Interviewer: The target is a class I SAM-dependent methyltransferase from Streptomyces, possibly just one domain of it. Enzymes of this family transfer methyl groups from S-adenosylmethionine.
Target sequence: MLDLNAGDRGLDLGCGSGGNAAHLATLGMKSVGIDLSAKQLDKAREWWPGVDGIELHQADALTYLGGTFTIFDAVYSVFGAVWFTDPGLLLPVVRASLKPGGVFAFSQRPPVEGCYGCQASYIPRGPDEDPAVVKRWDYEPDAWALILKEHGFVDVSVSVLAPPSRSRRTGTLFVRSIQGG
The starting design is a 94-residue minibinder.
Starting binder sequence: QDFRVVVIYFTDFDFNDEEFIRKLIKAAVLVLNIFFGIDASVKDVEIIDKDKDDERLEIRYKDFIFIIEKEDDDDDDDDDDDDELYIYLFQPDN

Here is the predicted structure of the unmutated complex.
């Protein structure tokens, strides 16, 4: 998925408990993970304490990318910040943070038929707390390809992968693209 | 125009639980605020239909209709842990 080499810099947008960022660091990458959840990052630091080359920050994706001077070889999101961030706002700052020829890749759920663009996710809270609702961006493969192309990404590949087990109607939407210069 | 907002969550749900129903109504109120800037009260939301057998709830705020239902999957697998509850928002074009 990410044509990565030792010494390459990778950024995980919405890294959660850090499994992907840690794995890439064990392969010799300089791995940065960001997430909004302090709890998830605490787990990541607890679970991966012996992994060199991993760097974790609590940050919003737009704020981090807008303020960083680091240029990455790869930026990726696995059911992470790309799903929950307006691509019109996110893609320019992702592109600016990638080297020409750098890889941008992400995975999330495919859209529900008829429900495209800015949608919502229900976030359950504790039994005595009200739920939250957050915005989510869902597009079909052809629409994602056009959006990415309009923002300067090339070699765009968008596919929907079958569920890995007894999942019902939901697969995984997988996107890979190249920063076109 | 007609549009739908999909709210996906992975949780056990119980259409006989009054607290669960209240949380669904609150979610609808939050959708109205986030997408339309409407500051609705839970009291202003009307339950139009509740069907415990089909796990479906229809509620209304003015001309906004919310249909909350469990989505059946296509593979007959009836695994409730992976089932999703969808909230569809419908505002017919006048």
């Amino acid at each position: 998925m990410l044509d990565l080499n030792a010494g390459d810099r990778g950024l995980d947008l919405g890294c959660g408990s850090g499994g992907n960022a840690a794995h890439l660091a064990t392969l010799g990458m300089k791995s940065v993970g960001i997430d909004l959840s302090a709890k998830q990052l605490d787990k990541a630091r607890e679970w991966w304490p012996g992994v060199d080359g991993i760097e974790l920050h609590q940050a919003d994706a737009l704020t981090y990318l807008g303020g960083t001077f680091t240029i990455f070889d790869a930026v990726y999101s696995v059911f992470g910040a790309v799903w929950f961030t307006d691509p019109g706002l996110l893609l320019p700052v992702v592109r600016a943070s990638l080297k020409p020829g750098g890889v941008f890749a992400f995975s999330q759920r495919p859209p529900v038929e008829g429900c495209y663009g800015c949608q919502a996710s229900y976030i359950p809270r504790g039994p005595d707390e009200d739920p939250a609702v957050v915005k989510r961006w869902d597009y079909e493969p052809d629409a994602w390809a056009l959006i990415l192309k309009e923002h300067g990404f090339v070699d765009v590949s968008v596919s929907v992968l079958a569920p890995p087990s007894r999942s019902r109607r939901t697969g995984t939407l997988f996107v890979r693209s190249i920063q076109g210069g | 125009q007609d549009f739908r907002v999909v709210v996906i969550y992975f949780t056990d749900f119980d259409f006989n639980d009054e607290e669960f129903i209240r949380k669904l109504i609150k979610a609808a109120v939050l959708v109205l605020n986030i997408f339309f800037g409407i500051d609705a009260s839970v009291k202003d939301v009307e339950i139009i239909d509740k069907d415990k057998d089909d796990e479906r709830l229809e509620i209304r705020y003015k001309d906004f209709i919310f249909i909350i239902e469990k989505e059946d999957d296509d593979d007959d697998d009836d695994d409730d842990d992976d089932d999703e509850l969808y909230i569809y928002l419908f505002q017919p074009d006048n």
How does it sit?

Designer: Everything here, the poses and the verdicts on binding alike, is inferred from computed structures; nobody has measured any of it. In the starting model, the binder's first strand, around Val5 to Val7, lies along the target's strand from Cys118 to Tyr122. Its first helix covers a second patch: Arg22 forms a salt bridge with the target's Asp130, Leu30 and Ile34 rest on Val133, and Phe35 reaches Cys118, Gln119, Ala120 and Lys135. Acidic loop residues face target arginines, with Glu84 paired to Arg109 and Glu71 to Arg169. This is the first baseline.

Interviewer: Suppose K23R, A27S and D75N were introduced together. Lys23 and Ala27 are on the helix: the lysine side chain hydrogen-bonds to the backbone of the target's Gly126 and Pro127, and the alanine touches Tyr122. Asp75, in a loop, only grazes Ser167. What would happen to binding?

Designer: It would probably weaken, and by a lot. The prediction no longer settles on a reliable placement, so there are no new contacts to read. K23R keeps the positive charge and A27S is a small change, so simple chemistry doesn't explain the size of the drop. The baseline stays.

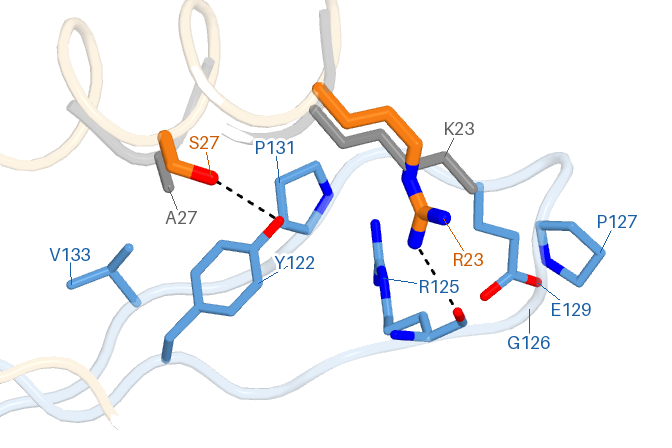
K23R and A27S on the binder's helix (old side chains gray, new ones orange), near the target's Tyr122, Gly126, Pro127 and Pro131 (blue). These views use one predicted model apiece and draw its polar contacts as dashes; the discussion ignores those that don't recur across predictions.

Interviewer: Could you give me your verdict on F10D, I34L and D79E: a help, a hindrance, or neither? Phe10, in a loop, lies against the target's Arg109. Ile34, on the helix, covers Val133 and Lys135. Asp79 has no steady contact.

Designer: A help, according to the predictions, and a plain one, so this variant becomes the baseline. Leu34 keeps both neighbors and adds the target's Val134, while Asp10 and Glu79 have no steady contact. The pose also shifts, and the backbones of Phe3 and Val5 now hydrogen-bond to Gln119. Leucine probably suits this greasy patch, but the three mutations share the credit.

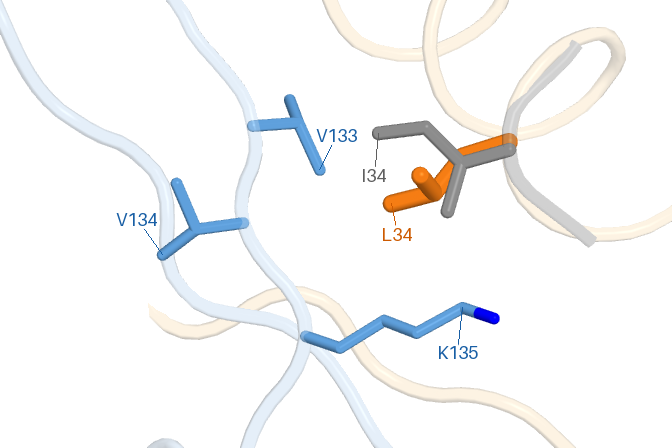
I34L on the binder's helix, beside the target's Val133, Val134 and Lys135.

Interviewer: Is this binder improved by V6R, Y9W and D81G? In the new baseline, Val6 on the first strand nestles against the target's Ala120, Ser121 and Tyr122. Tyr9, in the loop after it, covers Arg109, and loop residue Asp81 grazes Ser167.

Designer: It appears not; predicted binding worsens greatly. Arg6 now lies against the target's Val112, Trp9 moves to Tyr122, and Gly81 has only a fleeting contact with Arg168. The pose shifts, and the backbone hydrogen bonds from Phe3 and Val5 to Gln119 disappear. A long, charged side chain is probably a poor swap for a small, greasy one at position 6. The baseline holds.

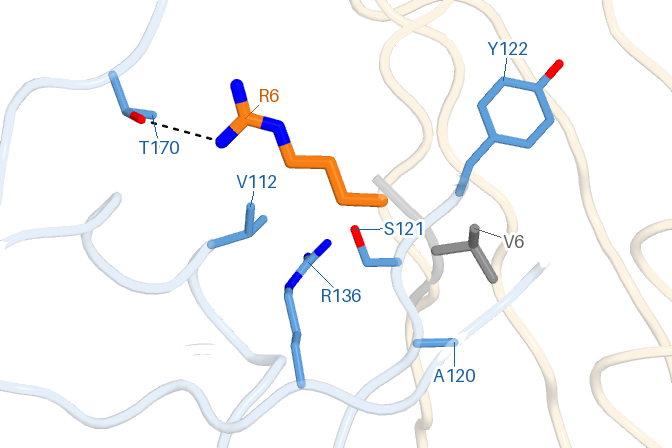
V6R on the binder's first strand, with the target's Val112, Ala120, Ser121, Tyr122 and Arg136.

Interviewer: If V5S, D82L and E84L were made, would binding suffer? Val5 rests on the target's Cys115 and Gln119, and its backbone bonds to Gln119 and Ala120. In the loops, Asp82 forms a salt bridge with Arg168, and Glu84 hydrogen-bonds to Thr170.

Designer: Yes, the models expect it to suffer, plainly though not drastically. Ser5 keeps only the backbone bond to Gln119. Leu82 just brushes Arg168, and Leu84 reaches nothing steadily. The likely reason is lost grease at position 5 and lost negative charge in the loop, though the variant can't separate them. The baseline is unchanged.

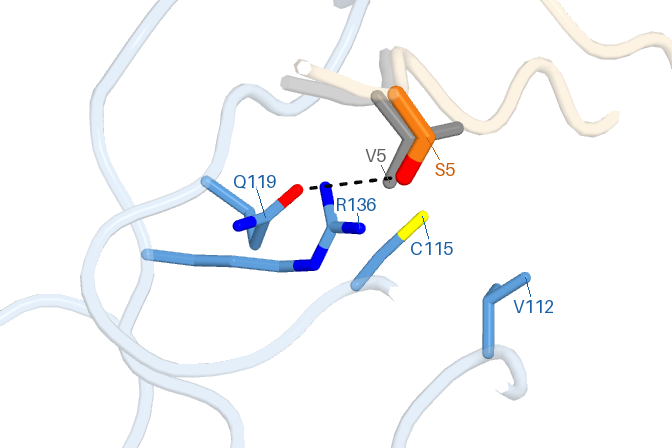
V5S on the binder's first strand, near the target's Val112, Cys115, Gln119 and Arg136.

Interviewer: Tighter or looser after V5F, V6S and V7Y, three neighbors on the first strand? Val5 and Val6 have the contacts we've covered. Val7 pairs through its backbone with the target's Tyr122 and rests on Arg136.

Designer: Looser, by a wide margin, in the predictions. Phe5 keeps only Gln119. Ser6 gains hydrogen bonding to the target's Arg136 but gives up its greasy neighbors, and Tyr7 now leans on Tyr122 without the backbone pairing. The pose shifts as well. Changing the size and polarity of three adjacent residues probably disturbs the strand's fit, but no single one can be blamed. The baseline stands.

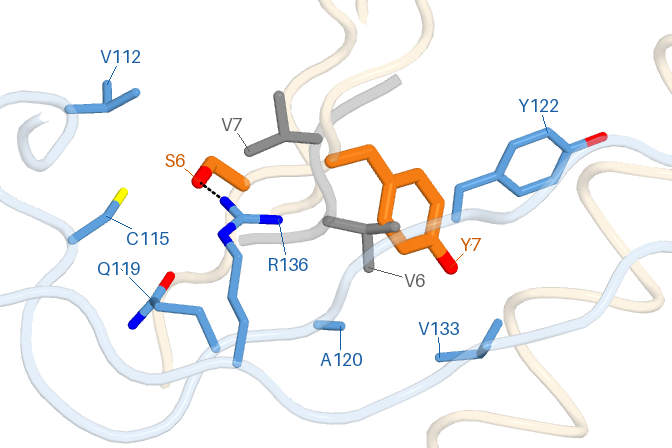
V6S and V7Y on the binder's first strand, with the target's Val112, Gln119, Ala120, Tyr122 and Arg136.

Interviewer: Suppose F3A, V7W and F35Y were introduced. Phe3, in the loop before the strand, touches the target's Cys115 and bonds to Gln119 through its backbone. Val7 is as before, and Phe35 on the helix covers Cys118, Gln119, Ala120 and Lys135. What would happen?

Designer: Binding would probably weaken severely. No trustworthy placement comes out, so the contacts can't say which change matters. One plausible factor is the loss of Phe3's large greasy side chain. We keep the baseline.

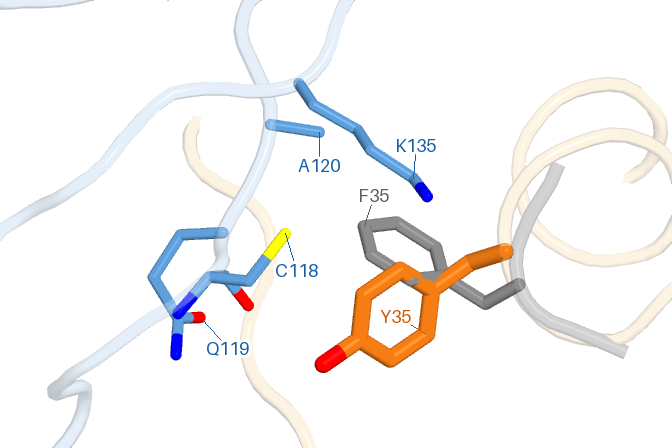
F35Y laid onto the earlier design's pose, near the target's Cys118, Gln119, Ala120 and Lys135.

Interviewer: And your verdict on F3L, V7Y and F35M, at those same three positions: a help, a hindrance, or neither?

Designer: A hindrance, by prediction, of moderate size. Leu3 still touches the target's Cys115 but loses the backbone bond to Gln119. Tyr7 keeps its hold on Tyr122 and Arg136 and adds backbone pairing with Ala120. Met35 keeps Cys118 and Gln119 but drops Ala120 and Lys135. Tyr7 looks comfortable here, so the cost may lie with the other two, where aromatic rings are lost. The baseline remains.

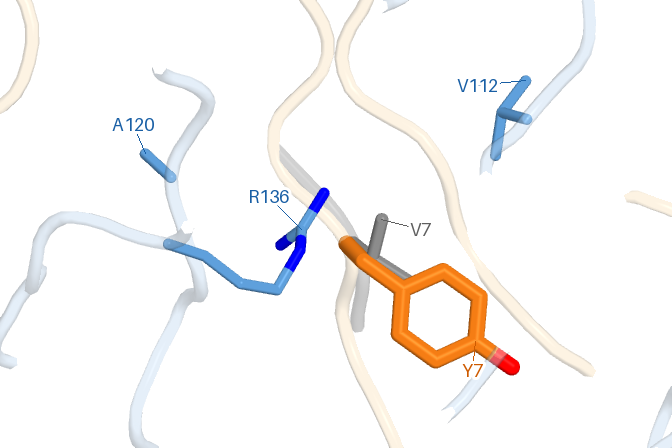
V7Y on the binder's first strand, beside the target's Val112, Ala120 and Arg136.

Interviewer: Is the binder improved by V7I, D73Q and Y88I? Val7 we know. Asp73, in a loop, forms a salt bridge with the target's Arg169, and Tyr88, on the last strand, covers Cys115.

Designer: It appears not; predicted binding drops sharply. Ile7 only skims the target's Ala120 and Tyr122, Gln73 hardly meets Arg169, and Ile88 has no steady contact. Glutamine carries no charge, which probably explains the lost salt bridge, but all three positions loosen together. No change to the baseline.

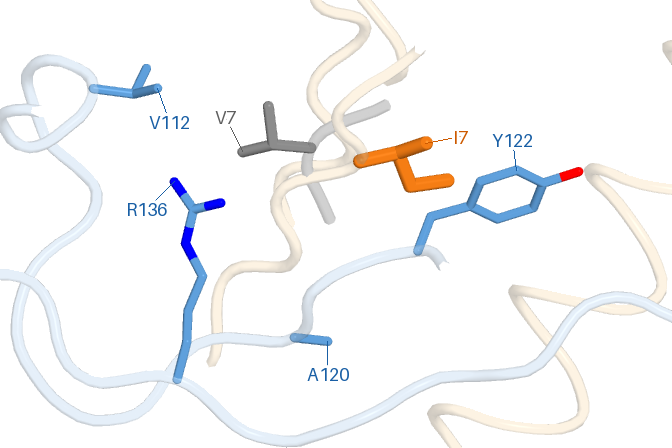
V7I on the binder's first strand, with the target's Val112, Ala120, Tyr122 and Arg136.

Interviewer: If V5Y, I8F and A27W were made, would binding suffer? Val5 has its usual contacts with Cys115, Gln119 and Ala120, while Ile8, at the strand's end, and Ala27, on the helix, both touch the target's Tyr122.

Designer: Yes, it would be expected to suffer badly. The model can't place this variant with any confidence. All three mutations add aromatic bulk, and the likeliest reading is that there isn't room for it, though that is a guess without contacts to support it. The baseline carries on.

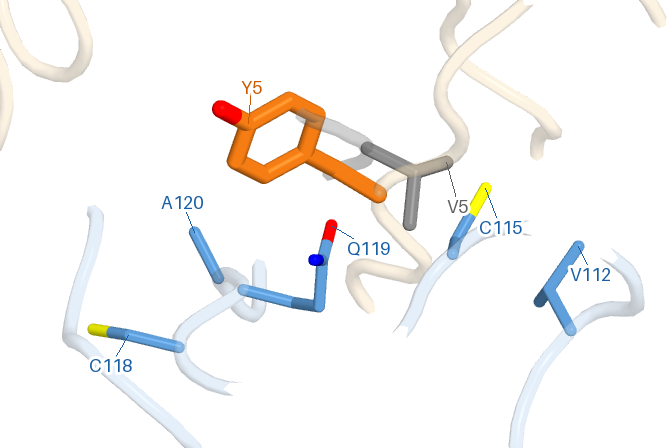
V5Y laid onto the earlier design's pose, near the target's Val112, Cys115, Gln119 and Ala120.

Interviewer: Tighter or looser after I8F, F35I and D78Q? Ile8 sits on the target's Tyr122, Phe35 has its four neighbors, and loop residue Asp78 grazes Arg166 and Ser167.

Designer: Looser, and the predicted loss is large. Phe8 merely skims Tyr122 and Pro124. Ile35 keeps Ala120 and Lys135 but loses Cys118 and Gln119, and Gln78 touches nothing steadily. Isoleucine is smaller than phenylalanine and probably covers less of the target, but it shares the blame. The baseline stays put.

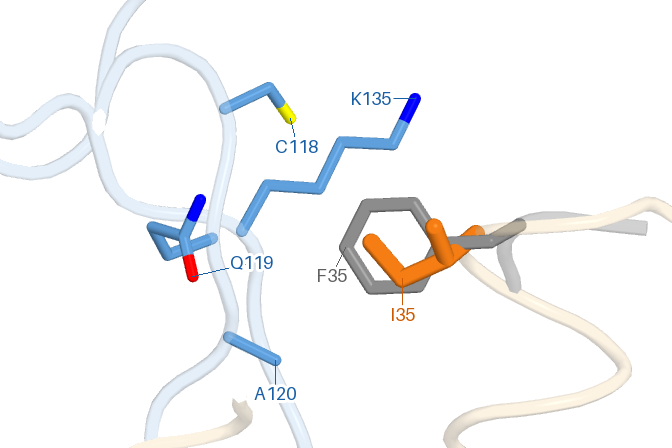
F35I on the binder's helix, with the target's Cys118, Gln119, Ala120 and Lys135.

Interviewer: Suppose V5M, I8L and D81Y came in together. The old contacts are Cys115, Gln119 and Ala120 for Val5, Tyr122 for Ile8, and a slight brush with Ser167 for Asp81. What then?

Designer: Binding would likely weaken a great deal. Met5 leans on the target's Ala120 but loses its backbone bonds, Leu8 hardly meets Tyr122, and Tyr81 has no steady contact. Phe3's backbone bond to Gln119 goes too. Longer, floppier methionine may fit the strand less well than compact valine. The baseline survives.

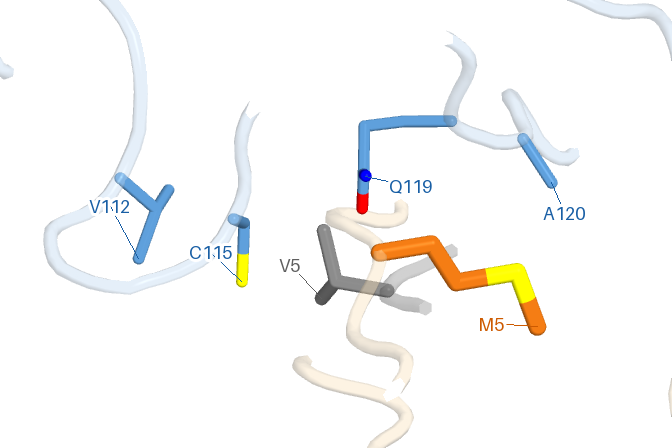
V5M on the binder's first strand, near the target's Val112, Cys115, Gln119 and Ala120.

Interviewer: Your verdict on V7Y, T11I and K52P? Val7 pairs with the target's Tyr122 and rests on Arg136. Thr11 and Lys52, both in loops, have no steady contact.

Designer: A help, the predictions say, and a plain one, so this is the new baseline. Tyr7's side chain hydrogen-bonds to the backbone of the target's Val112 and rests on Val112 and Arg136, while its own backbone pairs with Ala120 and Tyr122. Ile11 finds Pro124; Pro52 touches nothing. Tyrosine probably works by offering both a ring and a polar group, but V7Y also appears in two weaker variants, so its partners matter.

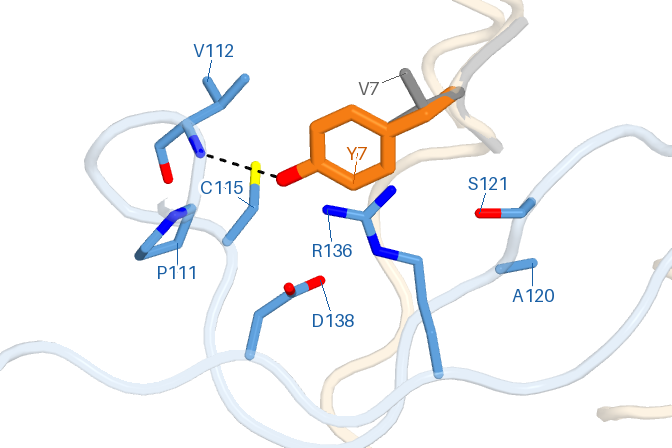
V7Y on the binder's first strand, with the target's Val112, Ala120, Ser121 and Arg136.

Interviewer: Is this baseline improved by L34V, D73N and E84P? Leu34 covers the target's Val133 and Lys135, Asp73 now has no steady contact, and Glu84 forms a salt bridge with Arg109.

Designer: It appears not; binding is predicted to worsen, plainly. Val34 keeps Lys135 but loses Val133, Pro84 can't replace the salt bridge, and Asn73 still touches nothing. Tyr9 also lets go of Arg109. A shorter side chain and a missing charge are the likely causes, in unknown shares. The baseline is kept.

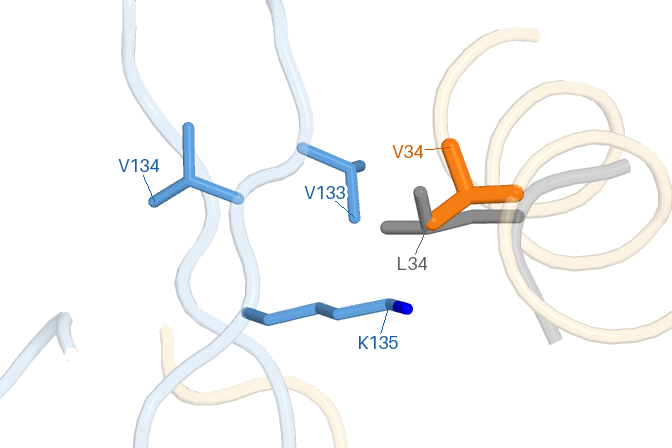
L34V on the binder's helix, beside the target's Val133, Val134 and Lys135.

Interviewer: If Y7T, A27L and L34V were made, would binding suffer? Tyr7 holds Val112, Ala120, Tyr122 and Arg136, Ala27 touches Tyr122, and Leu34 covers Val133 and Lys135, all on the target.

Designer: Yes, severely, as modelled. The placement becomes unreliable, leaving no contacts to compare. Threonine lacks tyrosine's ring, which is probably part of it, but the other two changes are just as open to suspicion. The baseline stands.

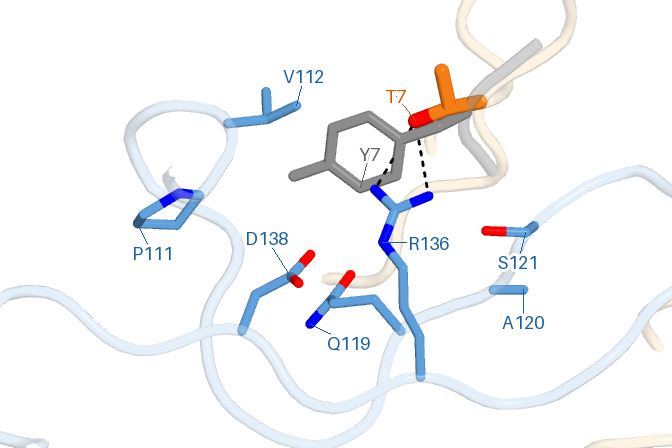
Y7T on the binder's first strand, with the target's Val112, Ala120, Ser121 and Arg136.

Interviewer: Tighter or looser after I8V, K26F and Y88R? Ile8 touches the target's Tyr122, helix residue Lys26 lies against Asp130 and Pro131, and Tyr88 just grazes Val112.

Designer: Looser, by a large predicted margin. Val8 and Phe26 keep the same neighbors, while Arg88 has no steady contact. At the front of the binder, Asp2 loses its backbone bond to Gln119, and Phe3 and Arg4 lose their packing. Phe26 removes a positive charge beside Asp130, which may hurt, but the contacts don't fully explain the drop. The baseline holds.

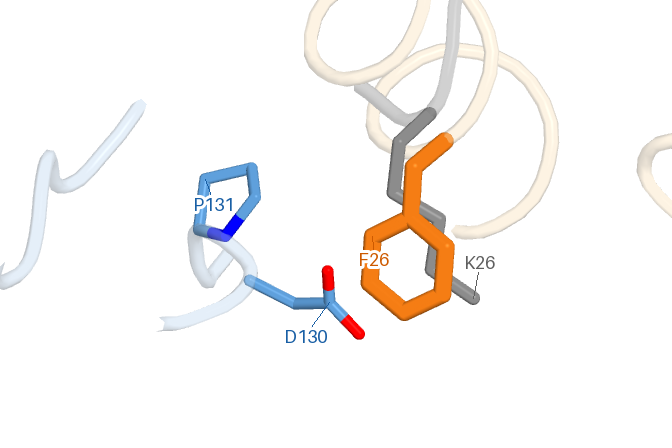
K26F on the binder's helix, near the target's Asp130 and Pro131.

Interviewer: Suppose Y9G, F35M and E84D were introduced. Tyr9 covers the target's Arg109, Glu84 forms a salt bridge with that same arginine, and Phe35 has its four neighbors. What would happen?

Designer: Binding would probably weaken greatly. Gly9 reaches nothing, and Asp84 loses Arg109 and only brushes Arg169. Met35 keeps all but Ala120. Glycine has no side chain to cover Arg109, and aspartate is shorter than glutamate, so that arginine is probably left poorly held. The baseline doesn't move.

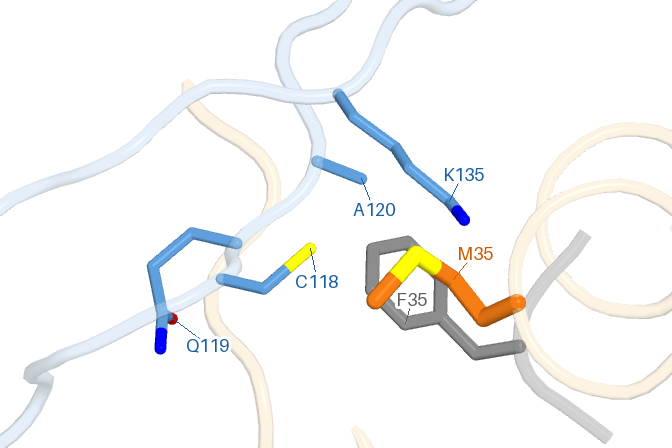
F35M on the binder's helix, with the target's Cys118, Gln119, Ala120 and Lys135.

Interviewer: And V5M, D75Q and Y86M: a help, a hindrance, or neither? Val5 has its familiar contacts, Asp75 grazes Ser167 and Arg168, and Tyr86, on the last strand, rests on the target's Val112.

Designer: A hindrance, and a large one by prediction. Met5 keeps Cys115 and its backbone bonds but no longer rests on Gln119. Met86 still covers Val112, and Gln75 has no steady contact. Asp2 and Phe3 lose their hold on Gln119. So much of the interface survives that the contacts only partly account for the result. The baseline is retained.

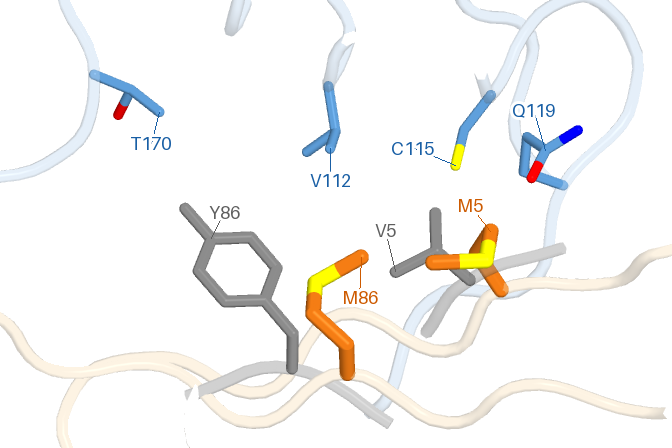
V5M and Y86M on the binder's strands, near the target's Val112, Cys115, Gln119 and Thr170.

Interviewer: So which design comes out on top?

Designer: The variant with V7Y, T11I and K52P, built on the one with F10D, I34L and D79E. It is predicted to bind far better than the starting design, with a confidently modelled interface.
Best binder sequence: QDFRVVYIYDIDFDFNDEEFIRKLIKAAVLVLNLFFGIDASVKDVEIIDKDPDDERLEIRYKDFIFIIEKEDDDDDDDEDDDDELYIYLFQPDN

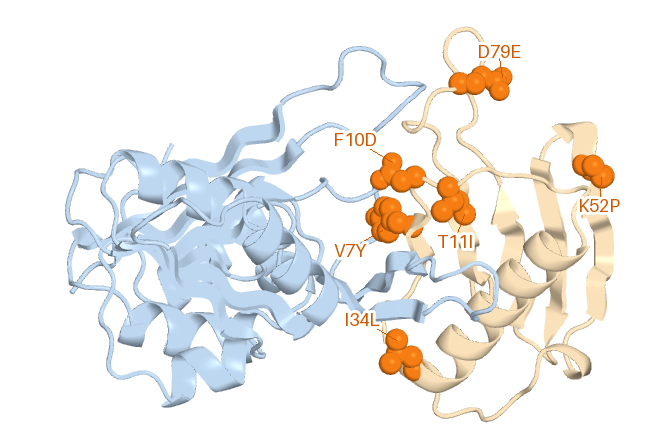
The whole complex, with the target in pale blue, the binder in pale orange, and the side chains that differ from the start as orange spheres.

Interviewer: What does this target want from a binder?

Designer: The predictions favor a first strand that pairs with the target's Gln119 to Tyr122. Position 5 favors compact, greasy valine: serine, phenylalanine, tyrosine and methionine all appear only in weaker variants. Valine at 6 and isoleucine at 8 also look best kept. Position 7 favors tyrosine, given suitable partners.

On the helix, leucine at 34 and phenylalanine at 35 suit the patch around Val133, Lys135 and Cys118, and alanine at 27 is best left small. Positive charge at 22, 23 and 26 suits the stretch from Gly126 to Pro131, which includes Asp130. In the loops, Glu84 and Tyr9 hold Arg109, while acidic residues face Arg168 and Arg169.

What to avoid, then, is charge or polarity at 5 and 6, extra bulk at 27, and loss of the acid at 84. Every variant changes three residues at once, though, so these are leanings, not isolated effects.